# Side-chain swaps in a nanobody against a phage tail assembly chaperone

A lone tyrosine is the only aromatic residue at the site examined here on TAC, a phage tail assembly chaperone protein from Clostridium. It lies on a strand beside a largely hydrophobic helical surface. All structures and outcomes described below were predicted by a model, and none was measured experimentally.

Target sequence: MNIGKVQEYKIEIGEEILTFRFDFEALCKFEDKYDNSLEIVNEYLQQKKQYSNLIKILSCCCVEKDLTEEELKKAISLDFPTIKLLDVIGYQMLVGSLDLDKKDENKKETKSKKN

Starting nanobody: QVQLQESGGGLVQAGGSLKLSCTASGLVSSIRSMGWFRQIARKKREFVASILFPLGTTNYLDSVKGRFIISRDDAKNTLYLQMNSLKPEDTAVYYCAANDTVRLRFRAETIDYWGQGTQVTVSS

Numbering is sequential along each chain and follows no antibody scheme. Every swap was made in the binder, and each mutant was built from and compared with the running best, initially the starting nanobody.

## L52F/P54K/V102Q

In CDR2, L52 touched target L85, and P54 touched L85 and I89. V102 in CDR3 lay against target I11, L85 and I89, with backbone hydrogen bonds to K10 and E12. When introduced into this binder, L52F/P54K/V102Q greatly impaired predicted binding. No reliable complex emerged, perhaps because charged and polar groups now faced a hydrophobic surface.

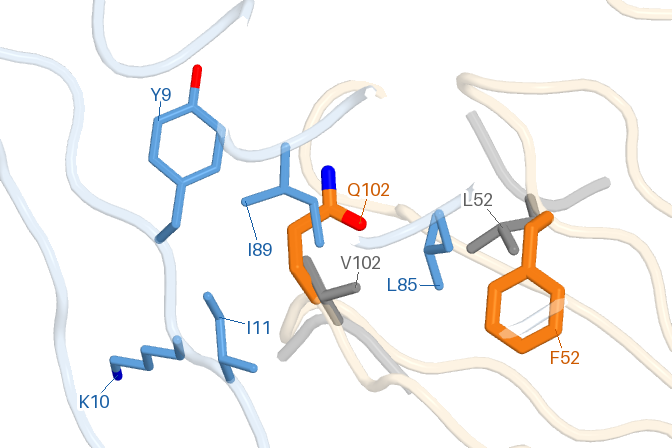
V102Q and L52F near target Y9, I11, L85 and I89, with old side chains gray, new ones orange and target residues blue. Dashes in these pictures mark polar contacts in a single prediction; the discussion ignores those that don't recur across predictions.

## R32K/L104S

R32 in CDR1 contacted target Y9 and hydrogen-bonded to the E8 backbone, while L104 in CDR3 rested on P81. Under R32K/L104S, predicted binding was worse. The binder shifted, with K32 touching Y9 and I89 and S104 touching T82. The lost E8 bond may have contributed.

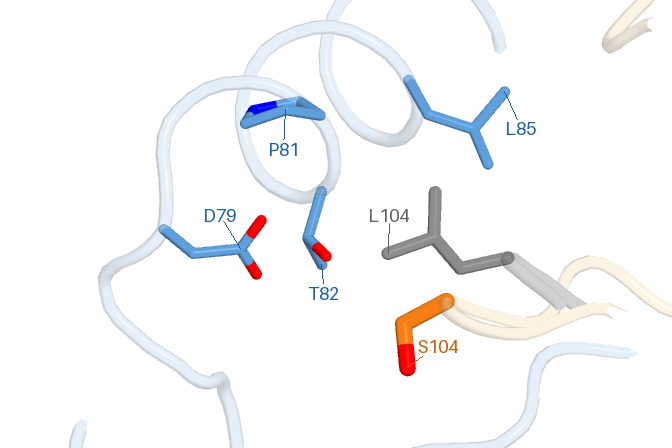
L104S near target D79, P81, T82 and L85.

## R32G/L55F

R32 again supplied the contacts with target E8 and Y9, and L55 in CDR2 covered helical K84, L85 and V88. With R32G/L55F applied, binding was presumably much reduced. The binder could not be placed with confidence, so the missing arginine and the added ring were both possible causes.

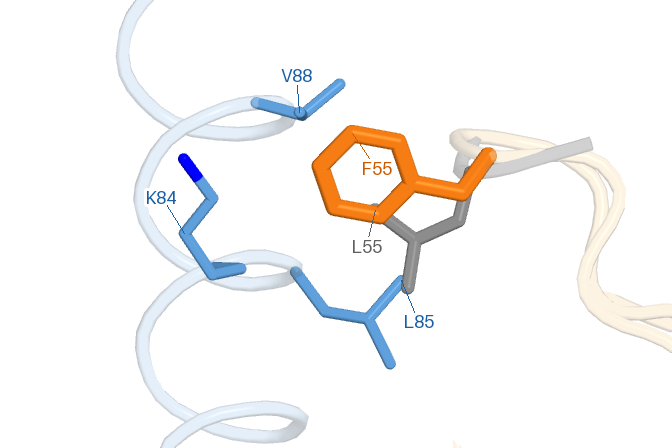
L55F near target K84, L85 and V88.

## D100G/T101S/R103K

In CDR3, D100 formed a salt bridge with target K10, T101 touched K10, I11 and I17, and R103 paired with E12. What D100G/T101S/R103K produced was far weaker predicted binding. No dependable arrangement was found. Removing a charge and a methyl group while shortening the basic side chain may have loosened the hold on the strand.

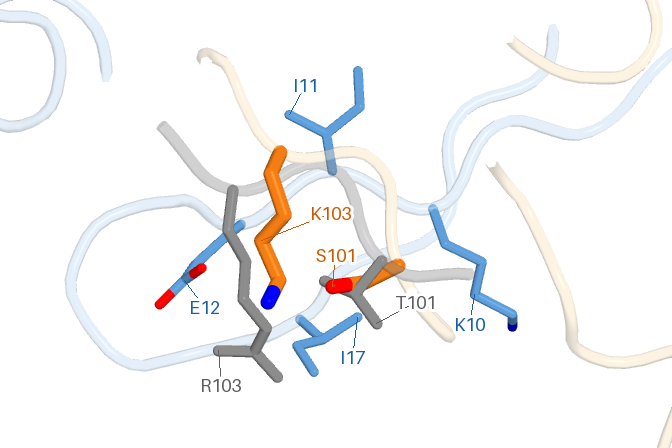
T101S and R103K near target K10, I11, E12 and I17.

## P54I/V102Y/L104S

P54 lay on target L85 and I89, V102 bridged I11 and those helical residues, and L104 touched P81. When introduced together, P54I/V102Y/L104S improved predicted binding, and this mutant became the running best.

The binder moved, and I54 reached target V88, I89 and Q92. Y102 kept the valine's backbone bonds and hydrophobic partners while adding Y9 and K10. S104 stayed against P81 and hydrogen-bonded to T82, and binder R105 gained a salt bridge with D79. Broader coverage of strand and helix probably outweighed the loss of R32's contacts and of L55's contact with L85, although no single swap could be credited.

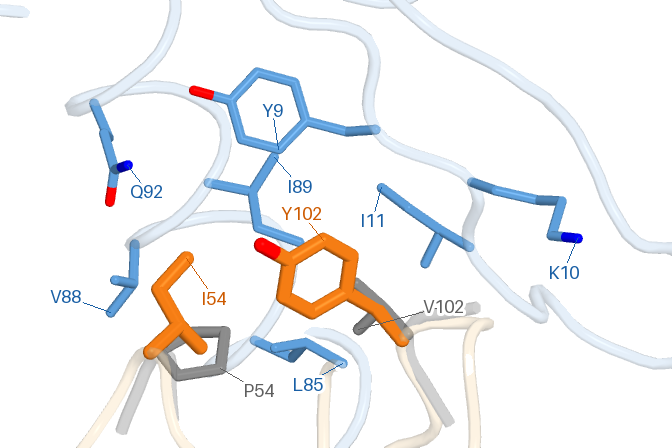
V102Y and P54I near target Y9, I11, L85, V88, I89 and Q92.

## Y102V/R105K

Y102 spanned the target strand and helix, and R105 paired with loop residue D79. Under Y102V/R105K, predicted binding was worse. V102 kept the backbone bonds but lost side-chain contact with Y9 and K10, K105 found no stable partner, and S104 lost its T82 bond. R32 and L55 recovered their original contacts, which apparently did not compensate.

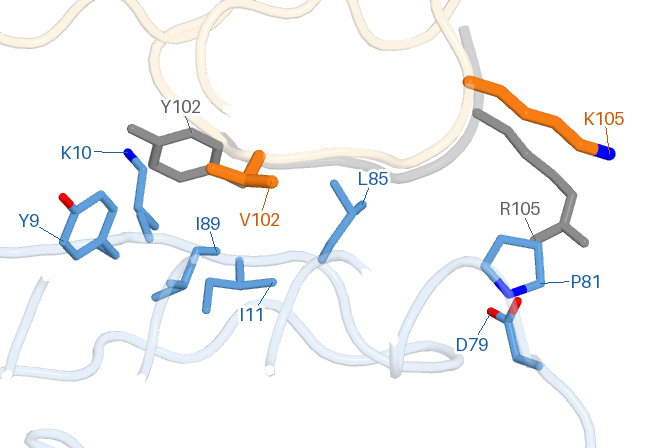
Y102V and R105K near target Y9, K10, D79 and L85.

## L52F/S104R

L52 only grazed target L85, while S104 sat against P81 and bonded to T82. With L52F/S104R applied, binding was presumably reduced by a wide margin. The model gave no trustworthy complex. Either enlarged side chain might have crowded the helix, and arginine also replaced the hydroxyl used at T82.

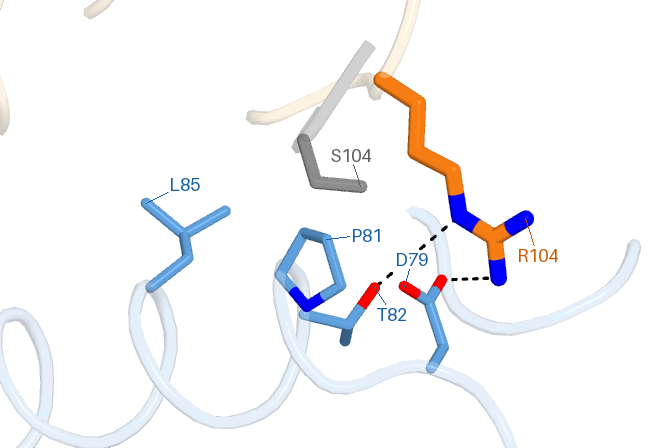
S104R near target D79, P81, T82 and L85.

## L55F/Y102W

L55 touched target V88, and Y102 contacted Y9, K10, I11, L85 and I89. What L55F/Y102W produced was much weaker predicted binding. F55 added K84 and L85, but W102 no longer lay against Y9 and K10, and binder I54 lost I89 and Q92. The larger rings seemed to disturb more packing than they supplied.

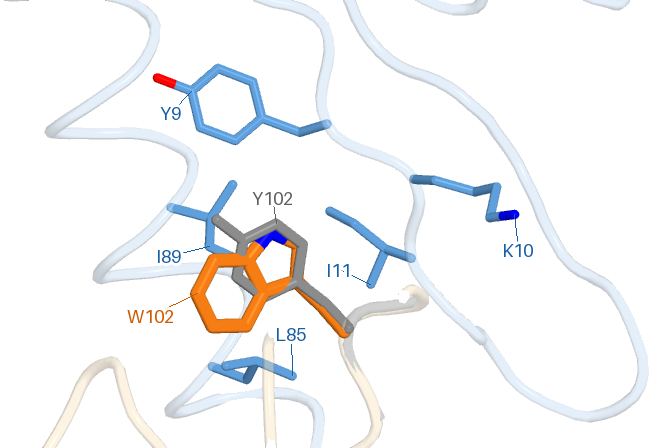
Y102W near target Y9, K10, I11, L85 and I89.

## R32L/L55F/T101A

R32 now made only marginal contact with target E8, L55 touched V88, and T101 lay against K10 and I11. When introduced into the running best, R32L/L55F/T101A severely impaired predicted binding. Placement was too uncertain to show contacts. Alanine may have left a gap at the strand, though L55F had also appeared in earlier poor mutants.

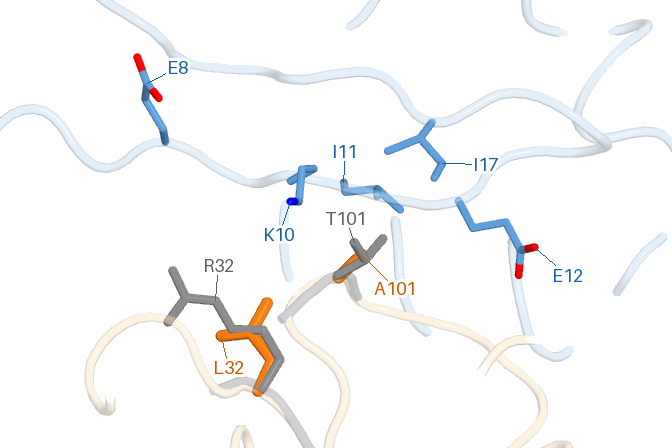
T101A and R32L, overlaid on the earlier design's pose, near target E8, K10, I11 and I17.

## T101I/S104L

T101 contacted target K10 and I11, and S104 touched P81 and bonded to T82. Under T101I/S104L, modelled binding was worse. I101 additionally reached I17, and L104 touched P81, T82 and L85 but could not form the hydrogen bond. The salt bridges from binder D100 to K10 and from R105 to D79 also disappeared, suggesting that extra hydrophobic contact did not repay the polar losses.

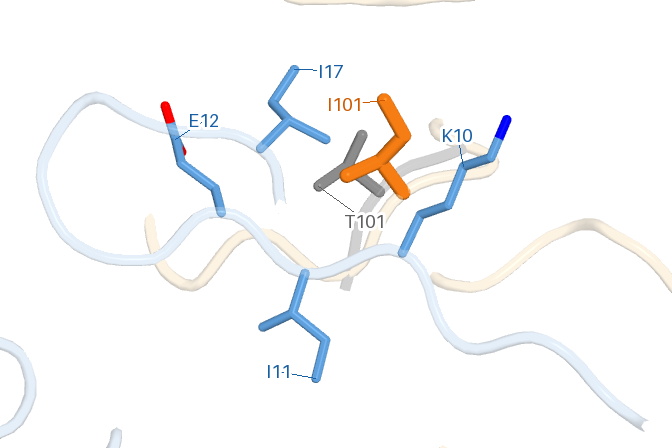
T101I near target K10, I11, E12 and I17.

## D100G/T101N/Y102N

These consecutive CDR3 residues ran along the target strand, with D100 paired to K10, T101 against K10 and I11, and Y102 extending to the helix. With D100G/T101N/Y102N applied, binding was presumably far weaker. No credible complex formed. Asparagines would be poor partners for target I11, L85 and I89, and glycine may have made the loop more flexible.

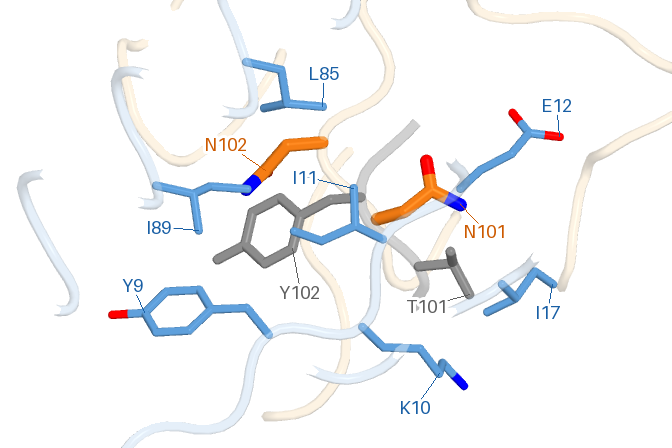
Y102N and T101N, overlaid on the earlier design's pose, near target Y9, I11, I17, L85 and I89.

## I54L/Y102F

I54 touched target V88, I89 and Q92, while Y102 lay between Y9 and the helix. What I54L/Y102F produced was weaker predicted binding. L54 lost Q92, whereas F102 retained all the tyrosine's partners. Side-chain shape at position 54 may therefore have mattered, but a role for the tyrosine hydroxyl could not be excluded.

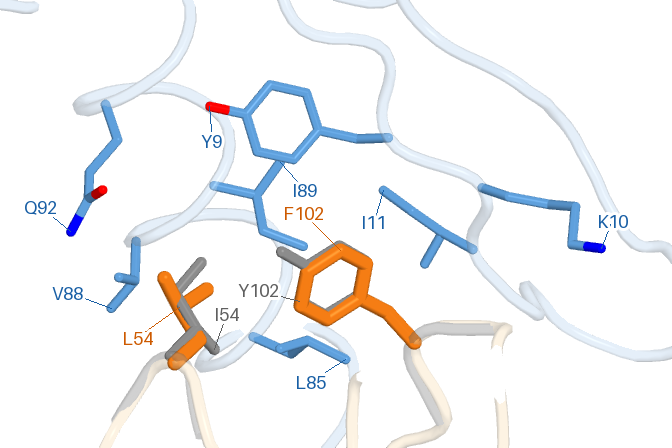
Y102F and I54L near target Y9, L85, V88, I89 and Q92.

## R103E/S104T

R103 formed a salt bridge with target E12, and S104 bonded to T82. When introduced into this binder, R103E/S104T sharply impaired predicted binding. The model settled on no convincing placement. Repulsion between E103 and target E12 was the likelier cause, since threonine retained a hydroxyl.

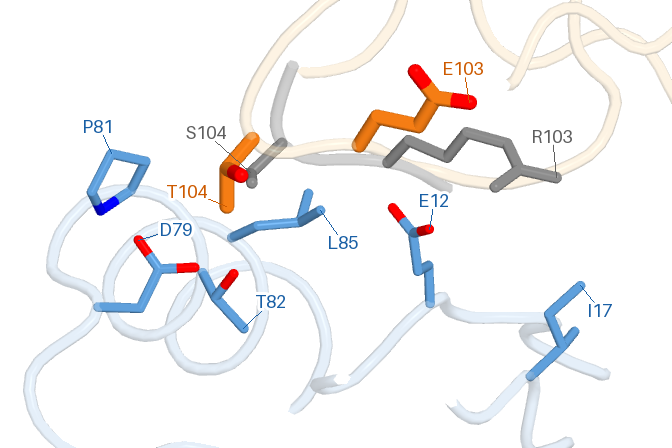
S104T and R103E, overlaid on the earlier design's pose, near target E12, P81 and T82.

## S30E/T101V

S30 in CDR1 had no stable target contact, and T101 touched K10 and I11. Under S30E/T101V, predicted binding was better, and both swaps entered the running best. V101 added target I17, although binder D100 lost its K10 salt bridge. Valine plausibly suited this hydrophobic patch, replacing a hydroxyl with a methyl at similar size. Isoleucine had also reached I17, but its effect could not be separated from that of S104L. E30 had no steady partner, leaving its contribution unknown.

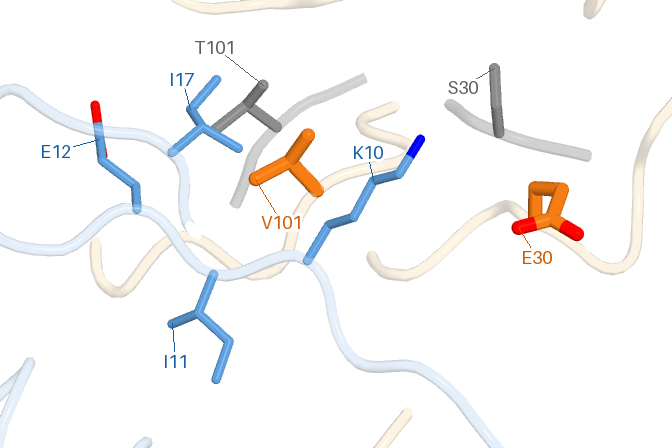
T101V and S30E with target K10, I11, E12 and I17.

## Y102L/R103E

Y102 bridged the target strand and helix, next to the pairing of R103 with E12. With Y102L/R103E applied, binding was presumably greatly reduced. As in the previous charge reversal, no reliable complex emerged. Repulsion from E12 was again plausible, so leucine could not be judged separately.

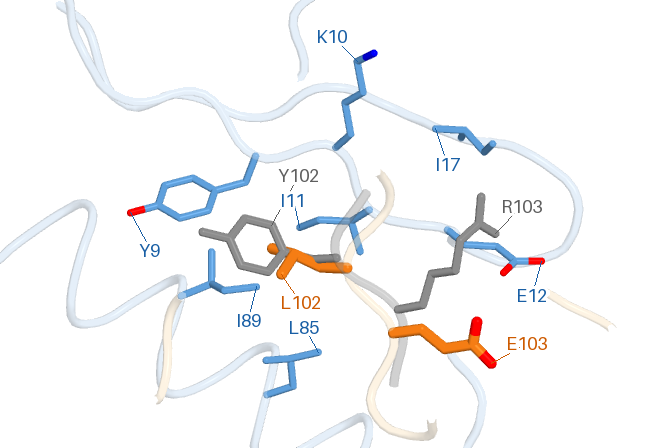
Y102L and R103E near target Y9, I11, E12, L85 and I89.

## L52Y/R107P

L52 brushed target L85, and R107 in CDR3 formed a salt bridge with E12. What L52Y/R107P produced was far weaker predicted binding. Neither new residue kept a steady target contact. Proline removed the charge pair and may have distorted the loop, while the ring at position 52 offered no visible compensation.

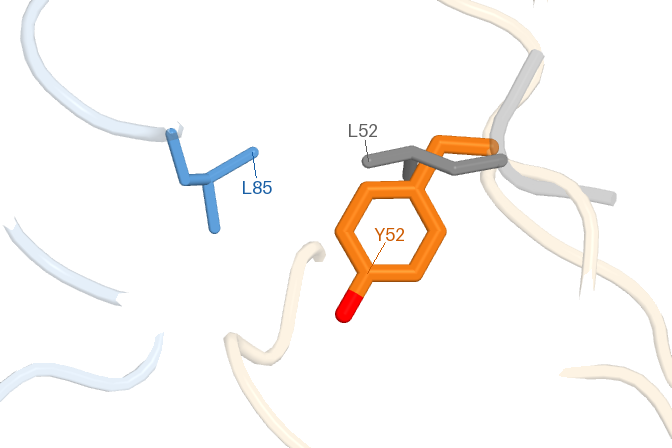
L52Y near target L85.

## Y102V/R105K with E30 and V101 present

In this background, Y102 still contacted target Y9 and the helix, and R105 still paired with D79. When introduced here, Y102V/R105K strongly impaired predicted binding. V102 again lacked the packing against Y9 and K10, K105 had no stable partner, and S104 lost both P81 and T82. R32 regained E8 and Y9, and L52 settled onto L85, but these contacts apparently could not replace those of CDR3.

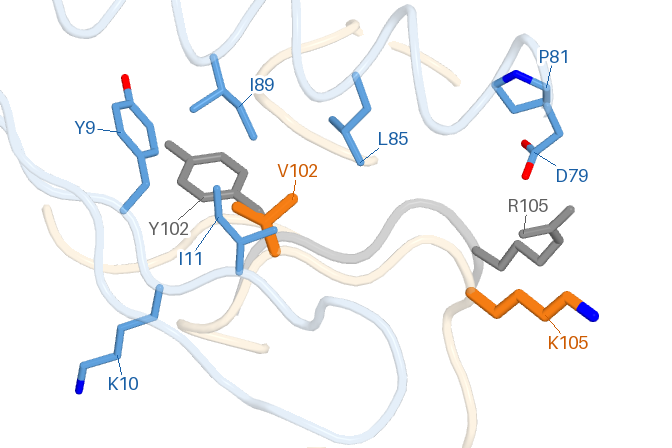
Y102V and R105K near target Y9, K10, D79 and P81.

## L52N/A108E

L52 made only slight contact with target L85, and A108 in CDR3 had no steady partner. Under L52N/A108E, predicted binding was better, and both swaps were kept. Neither new residue contacted the target consistently, although binder L55 regained L85. The contacts did little to explain the gain.

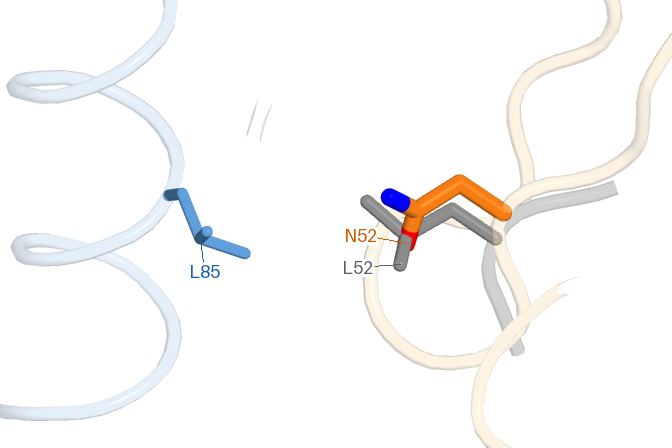
L52N near target L85.

## The final design

The best design overall carried S30E/L52N/P54I/T101V/V102Y/L104S/A108E. It was predicted to bind far better than the starting nanobody, and its interface was modelled with confidence.

Final nanobody: QVQLQESGGGLVQAGGSLKLSCTASGLVSEIRSMGWFRQIARKKREFVASINFILGTTNYLDSVKGRFIISRDDAKNTLYLQMNSLKPEDTAVYYCAANDVYRSRFREETIDYWGQGTQVTVSS

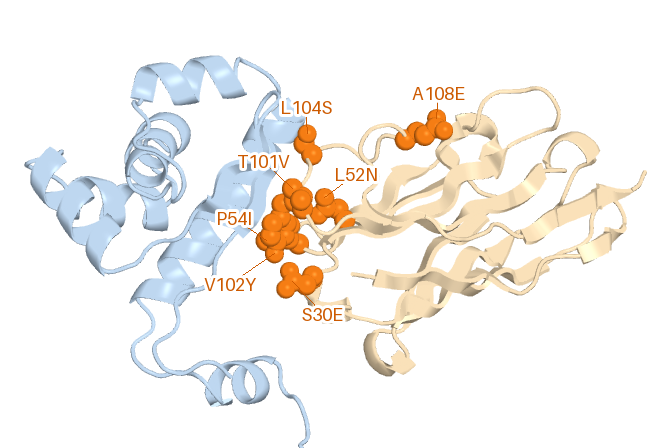
The final complex, with the target pale blue, the binder pale orange and side chains that differ from the start shown as orange spheres.

## What the target wants from a binder

The predictions favored a CDR3 that paired its backbone with target K10 and E12 and covered the neighboring hydrophobic surface. Valine at binder position 101 suited I11 and I17, and tyrosine at 102 linked Y9 and I11 to helical L85 and I89. In CDR2, isoleucine at 54 and leucine at 55 together covered the helix from K84 to Q92. Around this core, the favored residues were arginines at 103 and 107 for target E12, arginine at 105 for D79, and serine at 104 for T82.

The predictions disfavored mutants with an acid at 103, an aromatic ring at 52 or 55, or a polar amide or tryptophan at 102. Those with lysine at 105 or proline at 107 also fared poorly. Because every swap was tested alongside others, these preferences remained inferences about individual positions, and none has been confirmed by experiment.